Designing a minibinder against a nucleotidyltransferase domain-containing protein

The target is a nucleotidyltransferase domain-containing protein from Pseudomonadota.

Target sequence: MTGMDLTPEQGATLQVLLRRFLPGVTVWAYGSRVKGTARPYSDLDLMVFTTPAQSSLVSELREALDESNLPFLVDVLVWDDLPASFHRNIEEKYAVVQEGNENQR

Starting binder sequence: LEELLKLKEKWRELFFKVDGAFGELYKEVKKIEDEETQDEKFSAVLRADRAMMRGLWLMLQEIQAEIEKARAAMQ

Structure prediction before any mutation:
């Protein structure tokens, strides 16, 4: 179980888009959908572990998410742009949406 | 119908412009050397980002609903 409170169809849509635009990039979910407080229309909060060189891929992902049939806003933040205190908060409760390979050499 | 499609496109353009502006603000906040100030400003920017983006998104949903109603009325 991913703990994201998504229907199977919604999860499949998300996975297709993440594999297409951010292949090999770690992506976490956090926020209400992970904490078990989500409503059906609650935002989906995503954390992407992209580099600055990948910023255009993140923009393309955001556009694709907007064009999808997901019935909620998907909010995408970049891990390296966030302060350390926010990192600690997210690390307390998250779900892995996509396992990346950036922890390799 | 055509007018609603034009409105959707303009509102969508606004949505991504505002999203991009917040993206740039996070980068500027990250440059703040004082950790306590950086955290304070990040929290303020994040609150504004989420409130504004949700408002823009909800309006896009309303415009889409009106488009669907207009299409249904054309049968």
């Amino acid at each position: 179980m991913t703990g994201m409170d998504l229907t199977p169809e919604q999860g499949a849509t998300l996975q297709v888009l993440l594999r297409r635009f951010l292949p090999g990039v770690t992506v976490w979910a956090y926020g209400s959908r992970v904490k078990g407080t989500a409503r059906p229309y609650s935002d989906l909060d995503l954390m992407v572990f992209t580099t600055p060189a990948q910023s255009s891929l993140v923009s393309e992902l955001r556009e694709a998410l907007d064009e999808s049939n997901l019935p909620f806003l998907v909010d995408v933040l970049v891990w390296d742009d966030l302060p350390a205190s926010f990192h600690r908060n997210i690390e307390e409760k998250y779900a892995v949406v996509q396992e990346g390979n950036e922890n390799q050499r | 119908l055509e007018e609603l499609l034009k409105l959707k496109e303009k509102w969508r353009e606004l949505f991504f412009k505002v999203d991009g502006a917040f993206g740039e603000l996070y980068k500027e906040v990250k440059k703040i050397e004082d950790e306590e100030t950086q955290d304070e400003k990040f929290s303020a920017v994040l609150r504004a980002d989420r409130a504004m983006m949700r408002g823009l998104w909800l309006m896009l949903q309303e415009i889409q609903a009106e488009i669907e109603k207009a299409r249904a009325a054309m049968q």

All structures and outcomes here are computed rather than measured, and real binding may differ.

Trial 1. The edit is G to K at position 23, in the binder's first helix, where the glycine makes no lasting contact with the target. This is predicted to be an improvement. K23 forms a salt bridge with target D75 and lies against target L77 and R62, despite sharing the arginine's charge. The lysine probably helps by reaching a surface that glycine cannot, and glycine is also a poor helix former. This design becomes the current lead.

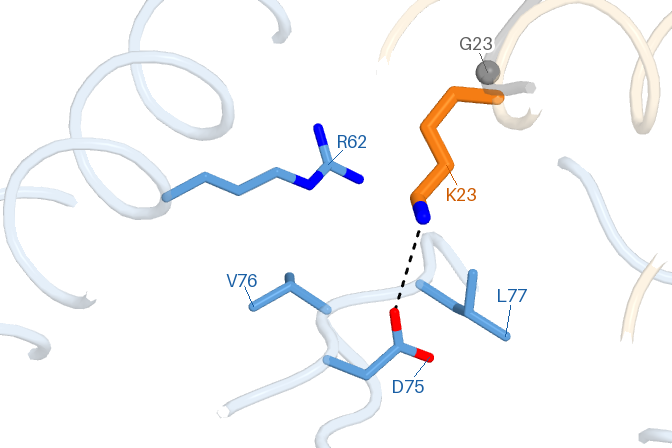
G to K at binder position 23, with the old residue in gray, the new one in orange, and target R62, D75, V76 and L77 in blue. The close-ups each come from a single predicted structure, whose polar contacts are dashed; the text goes by what most predictions agree on, which may be fewer bonds.

Trial 2. Two edits come together: F to K at position 16 and Q to K at position 64. F16, in the first helix, rests on target R62, E63 and D66, while Q64, in the second, has no stable partner. The binder bearing both is predicted to engage the target more tightly than the current lead does. K16 only grazes target E63, but K64 hydrogen-bonds to the backbone of target D66, E67 and S68. Binder K8 gains a salt bridge to target E67, and binder R12 trades one with target D66 for one with E63. Added positive charge plausibly suits this acidic stretch, though neither edit can be credited alone. Both are carried forward.

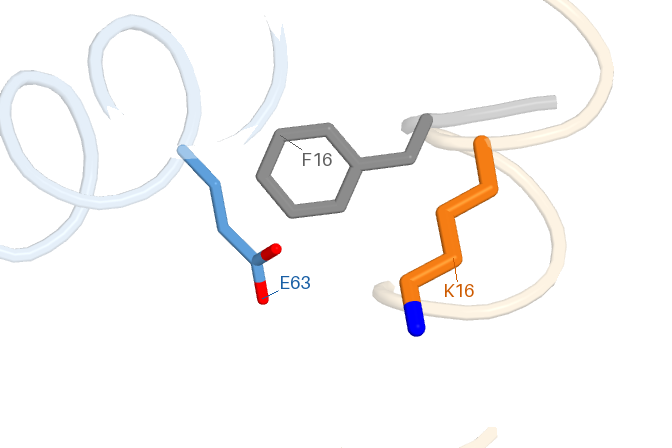
F to K at position 16 beside target E63, with the old binder laid onto the new pose.

Trial 3. The edit is D to E at position 39, in the second helix, where the aspartate hydrogen-bonds to target S85. Following this edit, the binder is expected to hold the target far less tightly. E39 keeps the bond to S85, but binder K30 loses its bond to the backbone of target L82. The longer side chain may disturb the spacing here, although the contacts hardly explain so large a drop. D39 stays.

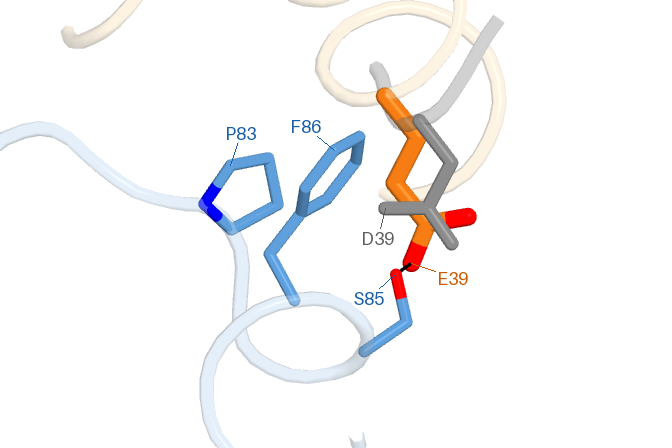
D to E at position 39, with target P83, S85 and F86.

Trial 4. The edit is M to R at position 53, in the second helix, where the methionine just brushes target L73. The variant's predicted affinity rises above that of the current lead. R53 lies against target R62, a pairing of like charges. Binder D19 gains contact with target S59 and binder K30 bonds to the backbone of target D80, while binder K23 gives up hydrogen bonds to target S59 and the backbone of S55. Arginines can stack their flat ends, especially with acidic groups nearby, which may make the pairing tolerable. This design becomes the current lead.

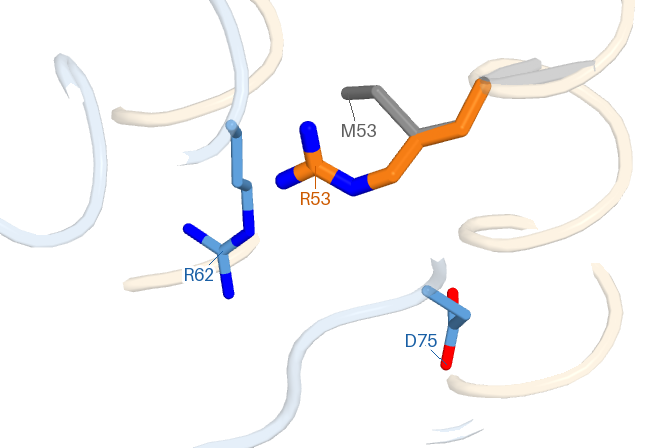
M to R at position 53, with target R62 and D75.

Trial 5. The edit is K to I at position 16, where the lysine only skims target E63. With isoleucine in place, the modelled binder engages the target about as well as the current lead. I16 makes no persistent contact. Position 16 seems to contribute little in this pose, which hints that the gain in trial 2 came from removing the phenylalanine or adding K64. K16 is retained.

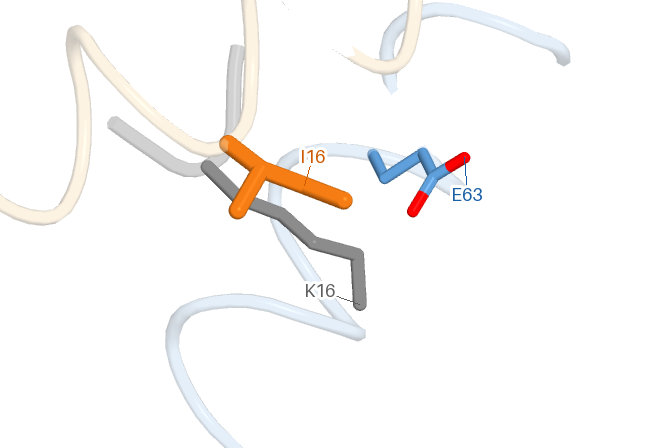
K to I at position 16, with target E63.

Trial 6. The edit is F to Q at position 15, in the first helix, where the ring leans on target R62 and E63. The prediction is that this is a wash. Q15 hydrogen-bonds to target D66, and binder W11 settles against the same residue, while binder R50 and R54 lose some packing. The gains and losses may cancel, and this charged surface seems to accept either a ring or an amide. The current lead keeps F15.

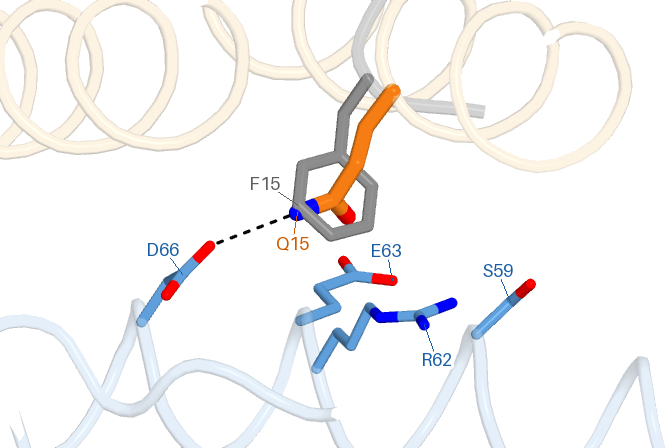
F to Q at position 15, with target S59, R62, E63 and D66.

Trial 7. The edits are Q to I at position 38 and W to K at position 57, both in the second helix. Q38 lightly touches target P83, and W57 spreads across target D66, P71, F72 and L73. The binder bearing both is computed to engage the target less tightly than the current lead does. I38 sits against P83. K57 bonds to the backbone of target D66 and L70 but gives up P71 and L73, and binder K64 loses its bonds to the backbone of target D66 and S68. A slender lysine probably covers this hydrophobic loop poorly, but the two edits cannot be separated here. Neither is kept.

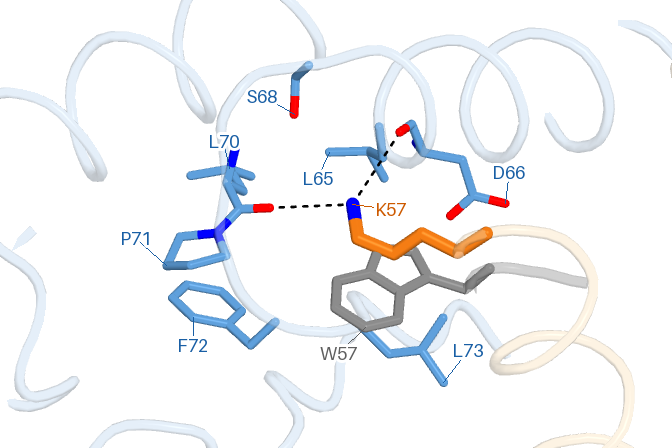
W to K at position 57, with target L65, D66, S68 and L70 through L73.

Trial 8. The edits are K to A at position 8 and K to A at position 30, both in the first helix. K8 forms a salt bridge with target E67, while K30 bonds to the backbone of target D80 and L82 and rests on D81. Following these edits, the binder is predicted to bind less tightly. Neither alanine keeps a regular contact. At least one of these lysines evidently matters, probably by tying the helix to an acidic patch, and both are retained.

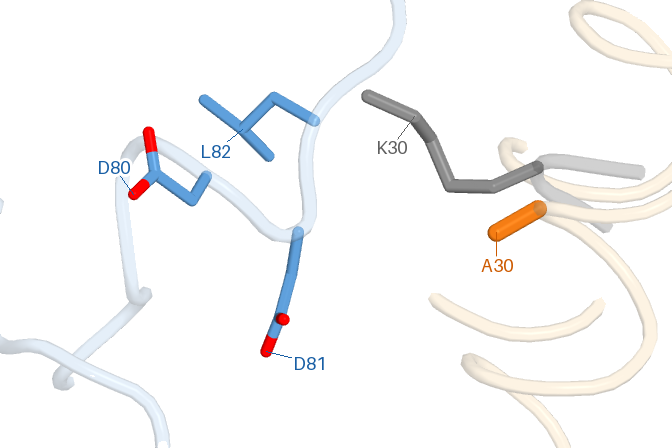
K to A at position 30, with target D80, D81 and L82.

Trial 9. The edit is R to N at position 12, in the first helix, where the arginine lies along target E63 and forms a salt bridge with it. The variant's computed affinity sinks below that of the current lead. N12 hydrogen-bonds to target E63 and E67, binder K16 takes up a salt bridge with E63, and binder F15 shifts from target R62 and E63 to D66. A short, neutral amide seems an incomplete substitute for a long cation beside these glutamates. R12 stays.

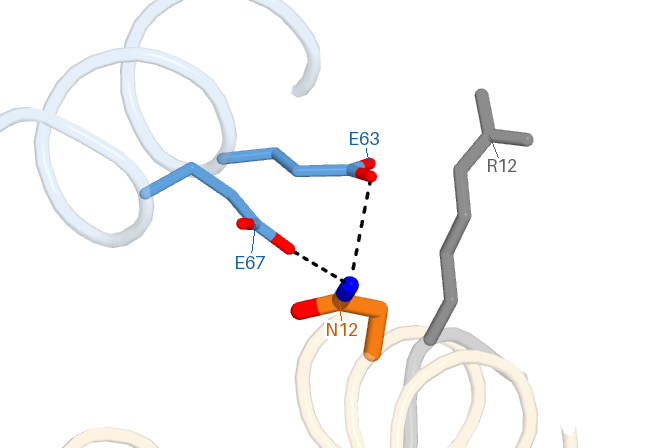
R to N at position 12, with target E63 and E67.

Trial 10. The edit is Q to W at position 38, where the glutamine makes only glancing contact with target P83. With tryptophan in place, the target is predicted to be engaged less well than by the current lead. W38 presses against P83, while binder D19 loses its packing against target S59. These changes do not clearly explain the result, but as in trial 7, more hydrophobic contact with this proline comes with no overall gain. Q38 is kept.

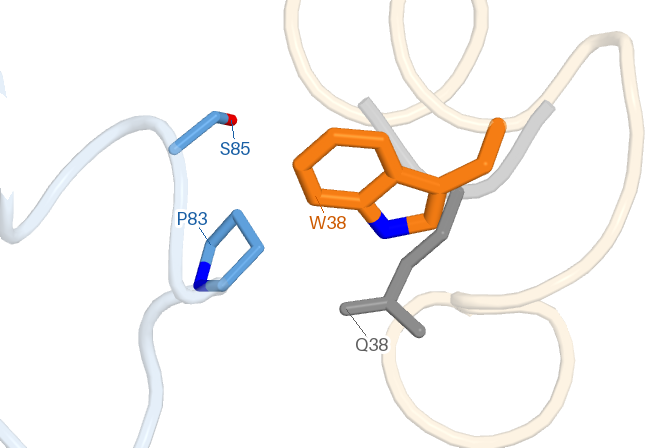
Q to W at position 38, with target P83 and S85.

Trial 11. The edit is K to Y at position 64, where the lysine bonds to the backbone of target D66, E67 and S68. This is predicted to be a large setback. Y64 touches and hydrogen-bonds to E67 alone, and binder D19, R50 and R54 lose packing elsewhere. The lysine's charged tip probably caps the backbone carbonyls where a target helix ends, something a neutral tyrosine does poorly. This supports a role for K64 in trial 2, and it stays.

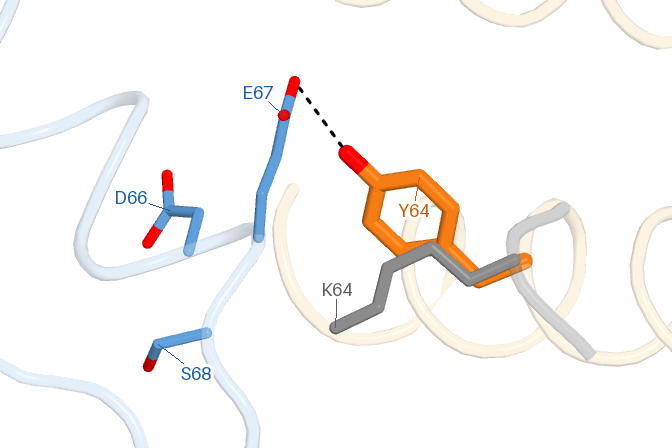
K to Y at position 64, with target D66, E67 and S68.

Trial 12. The edits are Y to E at position 26, in the first helix, and R to Q at position 54, in the second. Y26 faintly touches target L77 and D81, while R54 forms a salt bridge with target D43 and rests on L73. The binder bearing both is expected to engage the target far less tightly than the current lead does. E26 brings a negative charge up against D81, and Q54 keeps L73 but loses the salt bridge. Either change could be costly on such an acidic surface, and both are dropped.

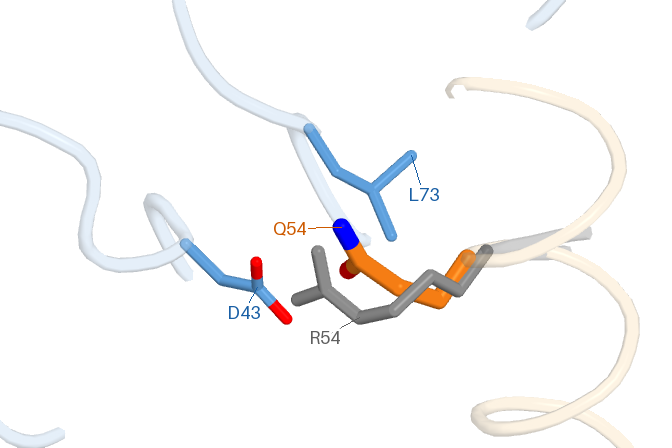
R to Q at position 54, with target D43 and L73.

Trial 13. The edit is Y to L at position 26, where the tyrosine sits at the fringe of target L77 and D81. Following this edit, the modelled binder holds the target less tightly. L26 nestles against D81, but binder D19, R53 and R54 lose packing, and binder D49 comes close to the like-charged target D75. Since leucine adds no charge and still fares worse, the tyrosine may help position the binder more than its light contacts suggest. Y26 remains.

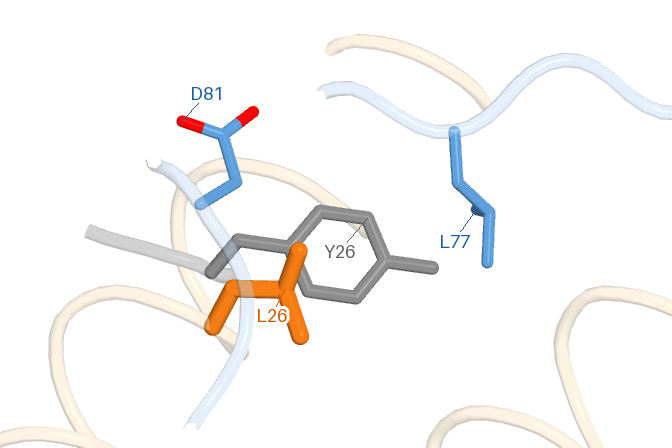
Y to L at position 26, with target L77 and D81.

Trial 14. The edits are D to R at position 19, in the first helix, and R to Q at position 54. D19 hydrogen-bonds to target S59 and forms a salt bridge with R62, while R54 pairs with target D43 and lies on L73. The variant's predicted affinity sinks far below that of the current lead. R19 faces R62 with the same charge, and Q54 scarcely reaches either former partner. A new salt bridge from binder R53 to target D75 apparently cannot compensate. Both designs with Q54 fare much worse, which casts suspicion on that edit, but it is never tested alone. Neither edit is kept.

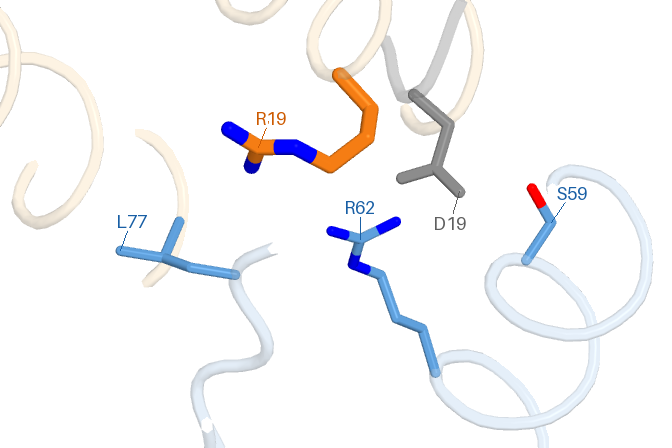
D to R at position 19, with target S59, R62 and L77.

Trial 15. The edit is L to Y at position 60, in the second helix, where the leucine rests on target D66 and E67. With tyrosine in place, the target is expected to be engaged less well than by the current lead. Y60 keeps both contacts and adds a hydrogen bond to E67, but binder F15 slips off target R62 and E63, and binder D19 loses packing against target S59. The larger ring may nudge the first helix out of place. L60 stays.

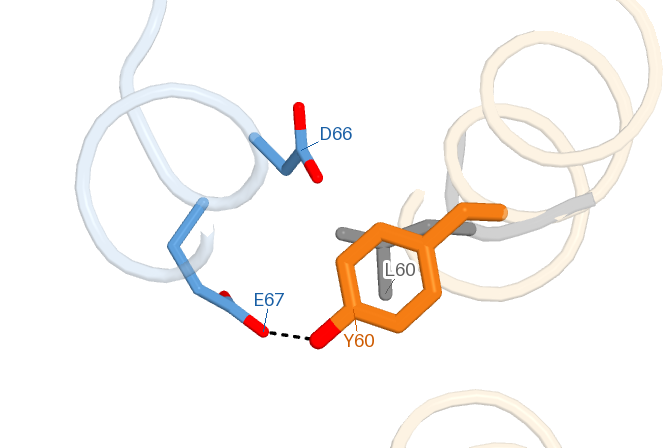
L to Y at position 60, with target D66 and E67.

Trial 16. The edit is W to D at position 57, where the tryptophan covers target D66, P71, F72 and L73. The prediction is a large setback. D57 retains packing only with L73 and sits near the like-charged D66, and binder K64 loses its bond to that residue's backbone. Lost hydrophobic cover, also seen in trial 7, is the likely cause, compounded here by repulsion. W57 is retained.

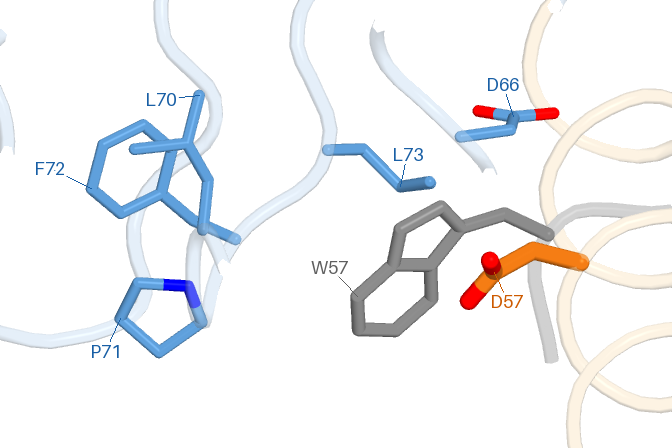
W to D at position 57, with target D66 and L70 through L73.

The best design overall comes from trial 4 and carries F to K at position 16, G to K at position 23, M to R at position 53 and Q to K at position 64. It is predicted to bind far better than the starting design, with a confidently modelled interface. Its contacts shift along the way, so that K23 ends up hydrogen-bonded to target S55.

Final binder sequence: LEELLKLKEKWRELFKKVDGAFKELYKEVKKIEDEETQDEKFSAVLRADRAMRRGLWLMLQEIKAEIEKARAAMQ

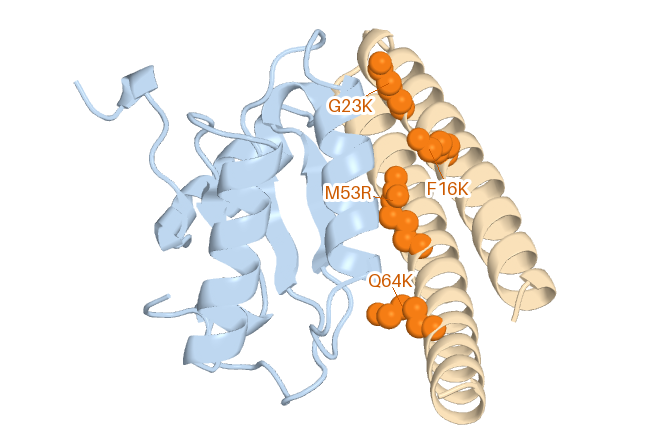
The final complex, with the target in pale blue, the binder in pale orange, and side chains that differ from the start as orange spheres.

The predictions favor a binder that meets this largely acidic surface with long, positive side chains. Binder R12 pairs with target E63, and K64 reaches the target backbone from D66 to S68. Lysine at binder position 23 and arginine at 53 each help. Binder K8, K30 and R54 also appear useful, though they are changed only alongside other edits. In the other direction, binder D19 complements target R62, and position 39 prefers aspartate to glutamate beside target S85.

The predictions also favor a large hydrophobic ring at binder position 57, over target P71, F72 and L73, along with leucine at 60 and tyrosine at 26. Binder F42 and L46 cover the area around target F86, and binder R50 bridges target D45 and D75, but these are untested. Binder positions 15 and 16 tolerate some variety. The changes to avoid are removing the charges that reach the target, placing acids beside target D66 or probably D81, and adding bulk at binder positions 38 and 60, where a new local contact comes with weaker predicted binding.